# Interface edits in a minibinder against carnitinyl-CoA dehydratase

The target is carnitinyl-CoA dehydratase from Pseudomonadota.

Target sequence: MSESLHLTRNGSILEITLDRPKANAIDAKTSFEMGEVFLNFRDDPQLRVAIITGAGEKFFSAGWDLKAAAEGEAPDADFGPGGFAGLTEIFNLDKPVIAAVNGYAFGGGFELALAADFIVCADNASFALPEAKLGIVPDSGGVLRLPKILPPAIVNEMVMTGRRMGAEEALRWGVVNRVVSQAETDG

Starting binder sequence: MKLTLREVAIDDAEYLMEFIKEFFGTPDLSEHPEWRDPDSEVYKDFHSSFKKAWKKYFEEKHGDQ

Predicted complex (target, then binder):
Amino acid sequence: MSESLHLTRNGSILEITLDRPKANAIDAKTSFEMGEVFLNFRDDPQLRVAIITGAGEKFFSAGWDLKAAAEGEAPDADFGPGGFAGLTEIFNLDKPVIAAVNGYAFGGGFELALAADFIVCADNASFALPEAKLGIVPDSGGVLRLPKILPPAIVNEMVMTGRRMGAEEALRWGVVNRVVSQAETDG
Amino acid sequence: MKLTLREVAIDDAEYLMEFIKEFFGTPDLSEHPEWRDPDSEVYKDFHSSFKKAWKKYFEEKHGDQ
Repeated sequence: MSESLHLTRNGSILEITLDRPKANAIDAKTSFEMGEVFLNFRDDPQLRVAIITGAGEKFFSAGWDLKAAAEGEAPDADFGPGGFAGLTEIFNLDKPVIAAVNGYAFGGGFELALAADFIVCADNASFALPEAKLGIVPDSGGVLRLPKILPPAIVNEMVMTGRRMGAEEALRWGVVNRVVSQAETDG
Repeated sequence: MKLTLREVAIDDAEYLMEFIKEFFGTPDLSEHPEWRDPDSEVYKDFHSSFKKAWKKYFEEKHGDQ
């Protein structure tokens, strides 16, 4: 298995950790490997639920690896089975996926989280589609999925300005199902 | 007790598996393809029921705030 992906089987739960310096960015190779992981999860009769998360505390994923882009990876490269990050266009997956968003989920990272069936996030999580600041339109599913959750004006604002949405705002709109407080300790 | 994000996600996954069996009468979602169709009544009912059930479960297991 890839050195960028850590897999743990906990009974019927598959935990998938994206661990790629820096910012858990996803290049085409990593995306292809994530697709293979999700296809294996789909087809394994012993697994029922997958959890996708990022390593570290700051980033879930910053999305497409801009260093790979600068080195020549095309935006229309083959990102593997299931599309970018393996989940955004996956076929015949009849098992739920939970995104455990541990930090920043930007661009393709946010689109990966939205492709999951449920999102739980840390209170320091932040969501954005910053592609407008790069002169490109998000096209890994964010503009299709967000209008089913958010009022159109909020979607337009996020797409057009690239602004960040914090965890409590995301919970208020129903983008995430739960926010986990990292600051509270009542022992 | 405070739970980490990972512990909450695992707890959510475990409860979700139990809830699916109760809601659909089977753990096998391939028999219910509408479960992922946001425009279907099954999807709407599943998600609203899960949200309510999960809140009650969490409060009973981990206390209210």

All structures and binding outcomes here are computed rather than measured, and may be mistaken.

## The binder's helices and connecting loop

The first variant changes binder methionine 17 to valine and arginine 36 to glycine. Met17, in helix 1, rests on target Ser12, Ile13, Arg48 and Val49. Arg36, in the loop, forms a salt bridge with target Asp117 and hydrogen bonds to the backbone of Leu93 and Lys95. The pair pushes predicted binding sharply downward. Val17 loses target Ile13, and Gly36 makes no lasting contact. Losing the arginine's polar anchoring is a plausible cause, though neither edit is isolated.

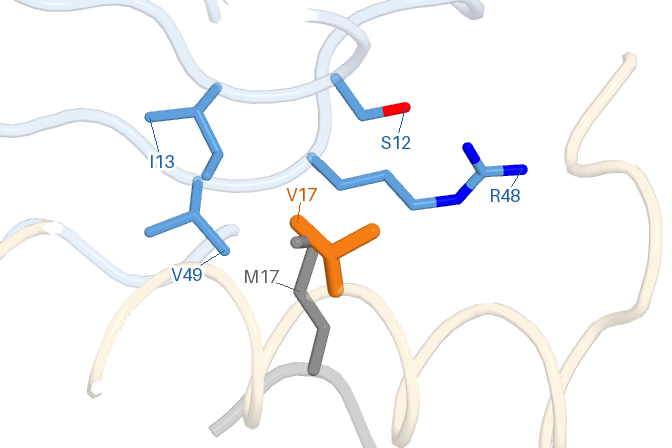
Methionine 17 to valine beside target Ser12, Ile13, Arg48 and Val49, with the old side chain gray, the new one orange and target residues blue. The close-ups each come from a single predicted structure, whose polar contacts are dashed; the text goes by what most predictions agree on, which may be fewer bonds.

The next edit changes binder glutamate 59 to lysine, at a helix 2 position with no steady target contact. Against the running best, still the starting design, the variant roughly ties on predicted affinity and is not kept. Lys59 also stays clear of the target, which probably explains why reversing the charge matters little.

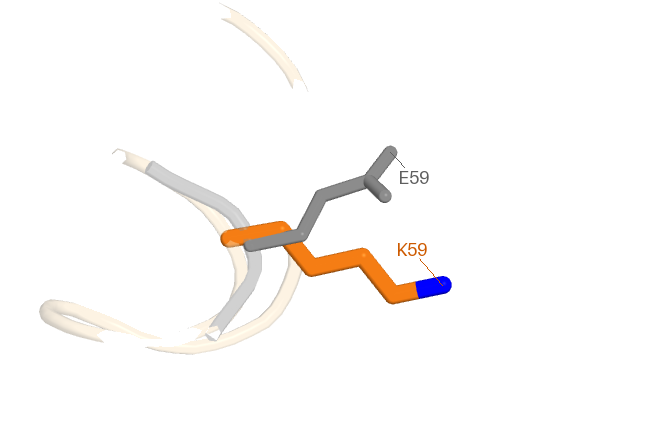
Glutamate 59 to lysine, with no target residue near enough to draw.

Another variant changes binder alanine 13 to tyrosine and histidine 47 to leucine. Ala13, in helix 1, touches target Ile13 and Val49, while His47, in helix 2, touches target Phe118. In silico, these edits should lower affinity greatly. No reliable bound arrangement emerges, so new contacts cannot be assigned. Tyrosine may be too large for the alanine's space, although leucine could contribute.

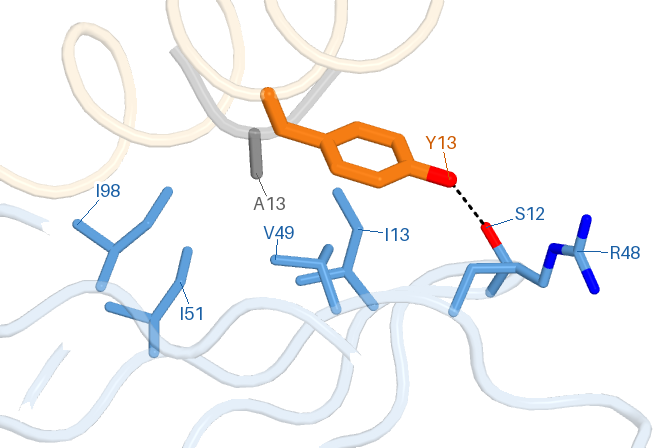
Alanine 13 to tyrosine near target Ile13, Val49, Ile51 and Ile98.

Binder leucine 16 to alanine is paired with leucine 29 to phenylalanine. Leu16, in helix 1, lies against target Pro96 and Phe118, and Leu29, in the loop, against target Asp94. The pair is predicted to be a major setback. Phe29 touches target Asp94, Lys95 and Pro96 and gains a backbone hydrogen bond with Asp94. However, Ala16 has no steady contact, and binder His47 loses target Phe118. The lost hydrophobic packing may outweigh the loop's gains.

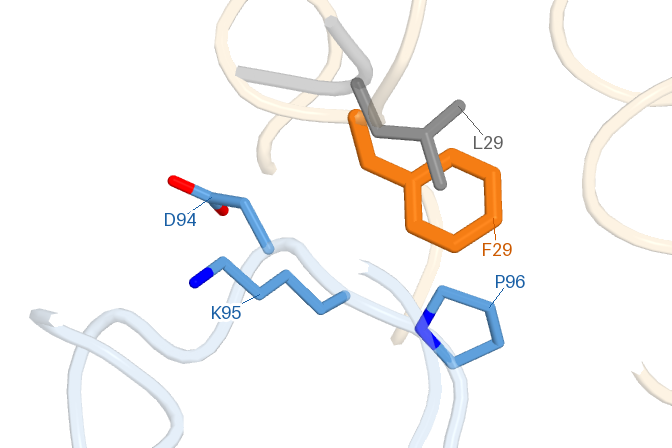
Leucine 29 to phenylalanine beside target Asp94, Lys95 and Pro96.

Within the binder loop, leucine 29 to aspartate accompanies aspartate 39 to tryptophan. Leu29 contacts target Asp94, while Asp39 only grazes target Lys148. Together, the edits drive computed binding far downward. The binder cannot be placed with confidence. Repulsion between the new aspartate and target Asp94 is one possible reason, and the tryptophan's bulk is another.

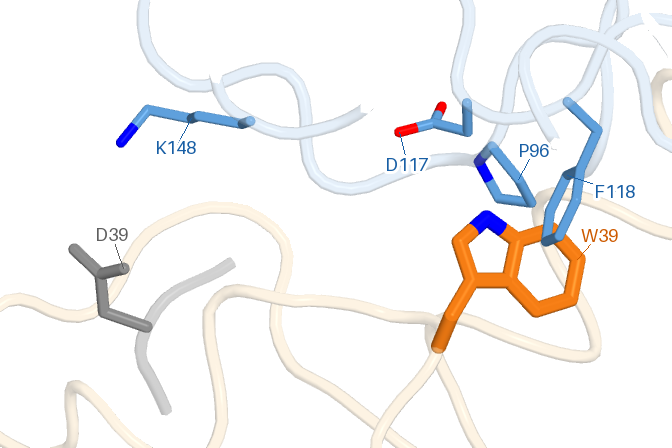
Aspartate 39 to tryptophan, overlaid on the earlier design's pose, near target Pro96, Asp117, Phe118 and Lys148.

## The alanines of helix 1

A single edit changes binder alanine 9 to phenylalanine, where the original methyl group meets target Ile51. Against the running best, this variant loses heavily on predicted affinity. Its position on the target is uncertain. An aromatic ring probably cannot fit where the helix lies so close to the target's strands.

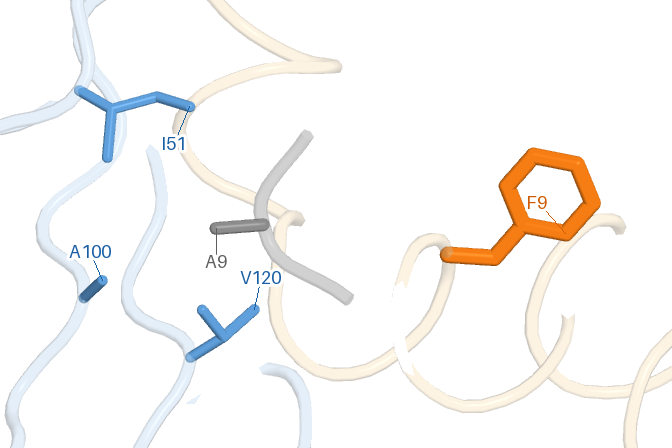
Alanine 9 to phenylalanine, overlaid on the earlier design's pose, near target Ile51, Ala100 and Val120.

The next variant combines binder alanine 13 to phenylalanine with serine 30 to isoleucine. Ala13 sits against target Ile13 and Val49, and Ser30, in the loop, against target Asp94. By calculation, the combination should weaken affinity substantially. It yields no dependable complex. Crowding at position 13 would fit both aromatic replacements, but each comes with a second edit that may share responsibility.

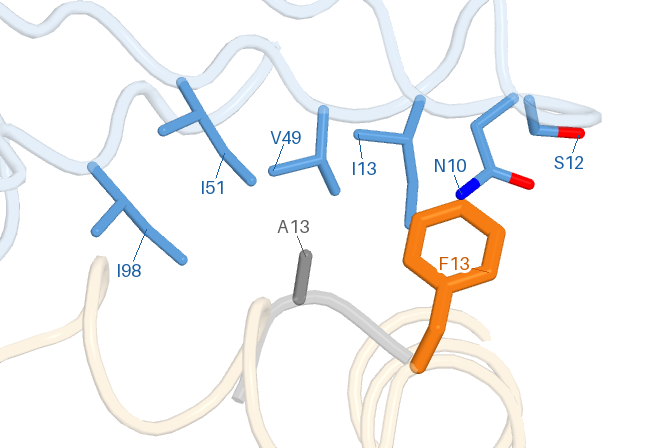
Alanine 13 to phenylalanine, overlaid on the earlier design's pose, near target Ile13, Val49, Ile51 and Ile98.

Binder alanine 9 to leucine again replaces the methyl group facing target Ile51. This edit is likely a large setback for modelled binding, and the starting design remains the running best. The bound arrangement is again unresolved. Since aliphatic and aromatic replacements fare alike, size appears to be the constraint.

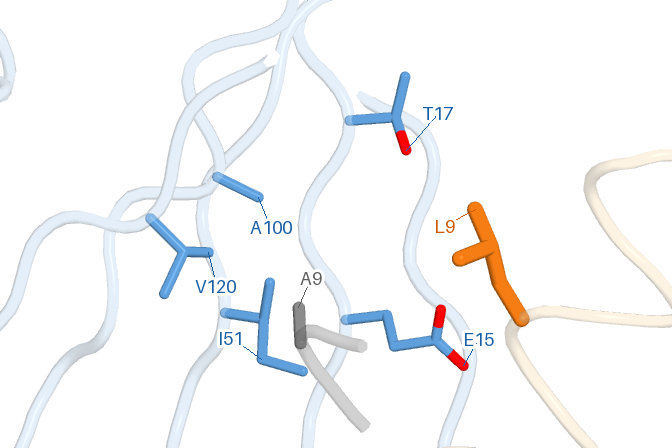
Alanine 9 to leucine, overlaid on the earlier design's pose, near target Glu15, Ile51, Ala100 and Val120.

## Aromatic residues of helix 2 and the loop

In binder helix 2, phenylalanine 50 to tryptophan accompanies tryptophan 54 to methionine. Phe50 touches target Phe118, and Trp54 touches target Arg178. The pair pushes predicted binding upward, and both edits enter the running best. Trp50 stays on target Phe118, while Met54 contacts target Asn177 and Arg178 and forms a backbone hydrogen bond with the latter. Elsewhere, binder Phe46 reaches target Phe118, and binder Pro27 gains a backbone hydrogen bond with target Arg48. A broader ring alongside a flexible methionine may seat the helix better, but neither edit can be credited alone.

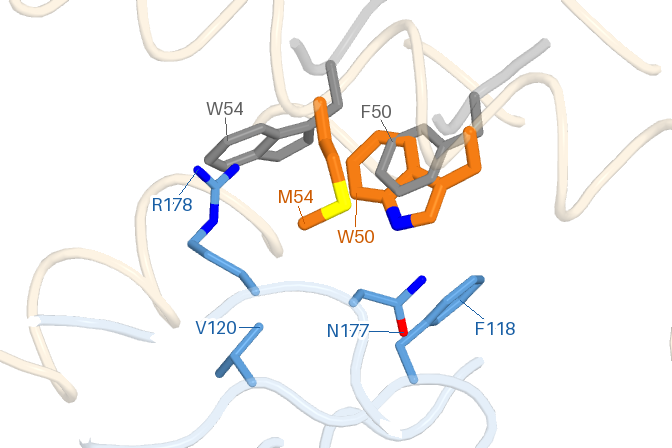
Phenylalanine 50 to tryptophan and tryptophan 54 to methionine beside target Phe118, Val120, Asn177 and Arg178.

On this background, binder serine 30 to glutamate is paired with tryptophan 35 to lysine. Ser30 touches target Asp94, and Trp35 spans target Asp94, Lys95, Pro96 and Asp117. Against the running best, the variant loses by a wide margin on computed affinity. Neither new residue holds a target contact, and binder Leu16 loses target Ile98 and Phe118. Lysine probably cannot replace the broad indole surface, and glutamate may be repelled by target Asp94.

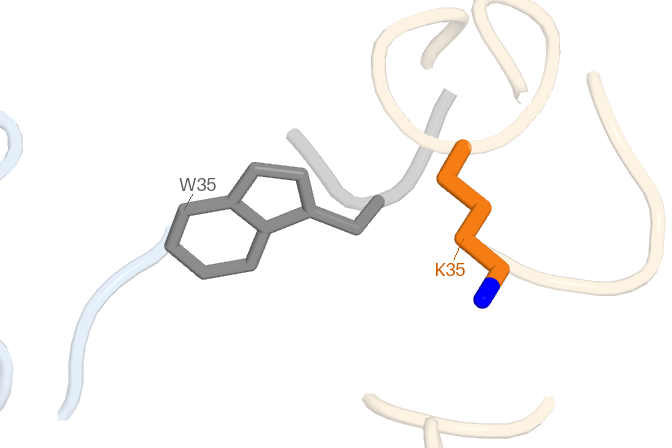
Tryptophan 35 to lysine, with the old binder overlaid on the new pose and no target residue near enough to draw.

## The binder's tail and the contacts around target Asp94 and Asn177

Binder glycine 63 to serine alters a tail residue with no lasting target contact. In silico, the edit should reduce affinity markedly. Ser63 makes no steady contact either, but the binder shifts, and its Leu29 and Ser30 leave target Asp94. Local contacts do not explain this, although glycine's backbone freedom may matter.

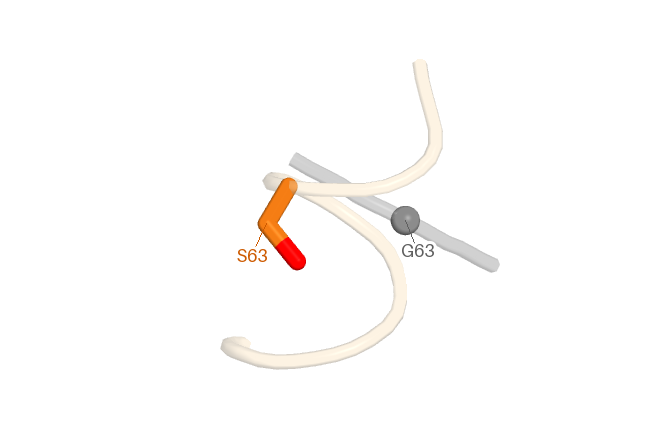
Glycine 63 to serine, with the old binder overlaid on the new pose and no target residue near enough to draw.

The following variant changes binder leucine 16 to valine and leucine 29 to methionine. In the running best, Leu16 touches target Pro96, Ile98 and Phe118, and Leu29 touches target Asp94. The pair is expected to be a severe setback. Val16 trades target Ile98 for Val49, while Met29 stays on target Asp94. Binder Pro27 loses its hydrogen bond, and Ser30 its contact. As with alanine, a shorter residue at position 16 may fill the hydrophobic patch less well, though both variants also alter position 29.

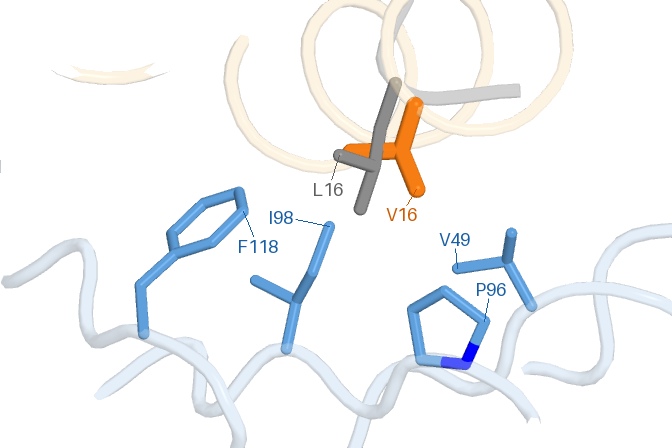
Leucine 16 to valine among target Val49, Pro96, Ile98 and Phe118.

Binder serine 30 to alanine removes a hydroxyl from a residue touching target Asp94. This edit sends predicted binding steeply downward. Ala30 loses that contact, and binder Trp35 separates from target Lys95, Pro96 and Asp117. New contacts elsewhere, including binder Trp50 with target Pro96, apparently do not compensate. The serine may help hold the loop in a shape that presents Trp35.

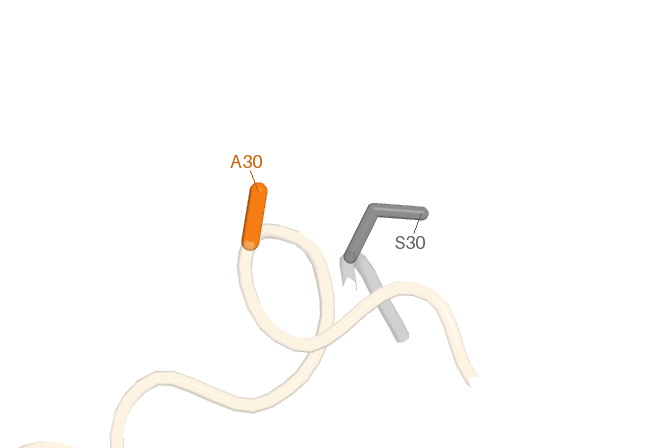
Serine 30 to alanine, with the old binder overlaid on the new pose and no target residue near enough to draw.

Binder lysine 51 to arginine changes a helix 2 residue that only brushes target Gly174 and Asn177. Against the running best, the variant wins on predicted affinity and is carried forward. Arg51 settles against both residues and hydrogen bonds to the backbone of target Gly174 and Val176. The charge is unchanged, so the gain probably comes from the guanidinium group's ability to bridge backbone carbonyls.

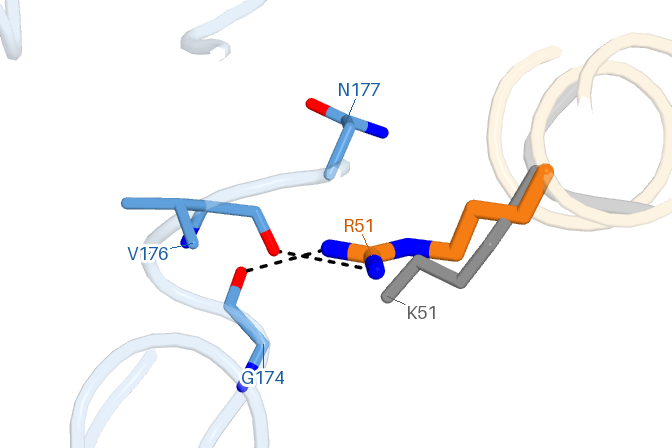
Lysine 51 to arginine beside target Gly174, Val176 and Asn177.

With Arg51 in place, binder glycine 63 to serine is repeated, the glycine still lacking a steady target contact. In silico, it should lower affinity considerably, and it is not kept. Ser63 remains unengaged while the binder shifts, its Leu16 leaving target Phe118 and its Leu29 leaving target Asp94. The repeat suggests an indirect role for glycine that its own contacts do not reveal.

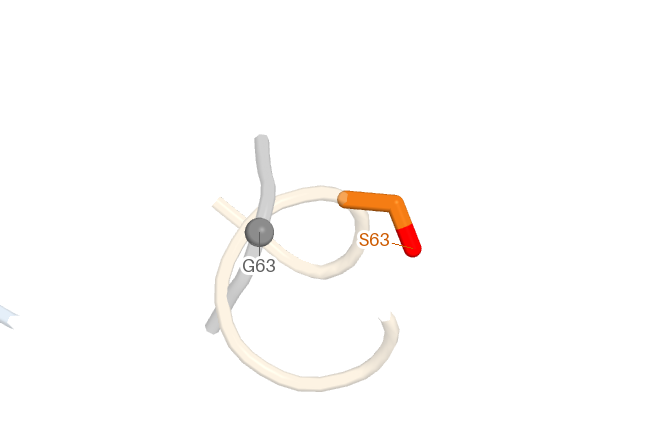
Glycine 63 to serine, with the previous binder superimposed on the new pose and no target residue close enough to show.

## The complete interface

The best design overall carries phenylalanine 50 to tryptophan, lysine 51 to arginine and tryptophan 54 to methionine. It is predicted to bind far better than the starting design.

Final binder sequence: MKLTLREVAIDDAEYLMEFIKEFFGTPDLSEHPEWRDPDSEVYKDFHSSWRKAMKKYFEEKHGDQ

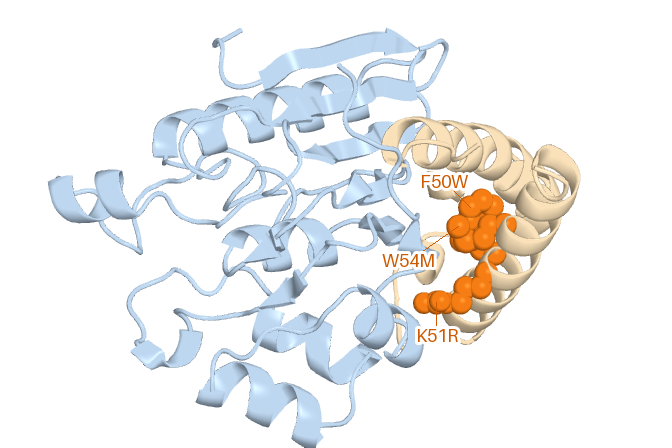
The final complex, with the target pale blue, the binder pale orange and side chains that differ from the start as orange spheres.

On binder helix 1, the predictions favor alanine at position 9, and probably at 13, against the target's hydrophobic strands. Leucine appears to suit position 16, beside target Pro96, Ile98 and Phe118. Binder Leu5 and Met17 add packing, while Arg6 and Asp12 form salt bridges with target Glu15 and Arg178, respectively, although none of these is tested alone.

In the binder loop, the favored set is a small, polar Ser30, an aromatic Trp35 and a positive Arg36, facing target Leu93 to Pro96 and Asp117. On helix 2, the predictions prefer Trp50 and Met54 together, against target Phe118 and Arg178, with Arg51 donating hydrogen bonds to the target backbone.

The predictions argue against bulk at binder position 9, removing the Ser30 hydroxyl and changing glycine 63 to serine. Less certainly, because the edits come in pairs, they also disfavor aromatic rings at position 13, shorter side chains at 16, acidic residues beside target Asp94, and the loss of binder Trp35 or Arg36.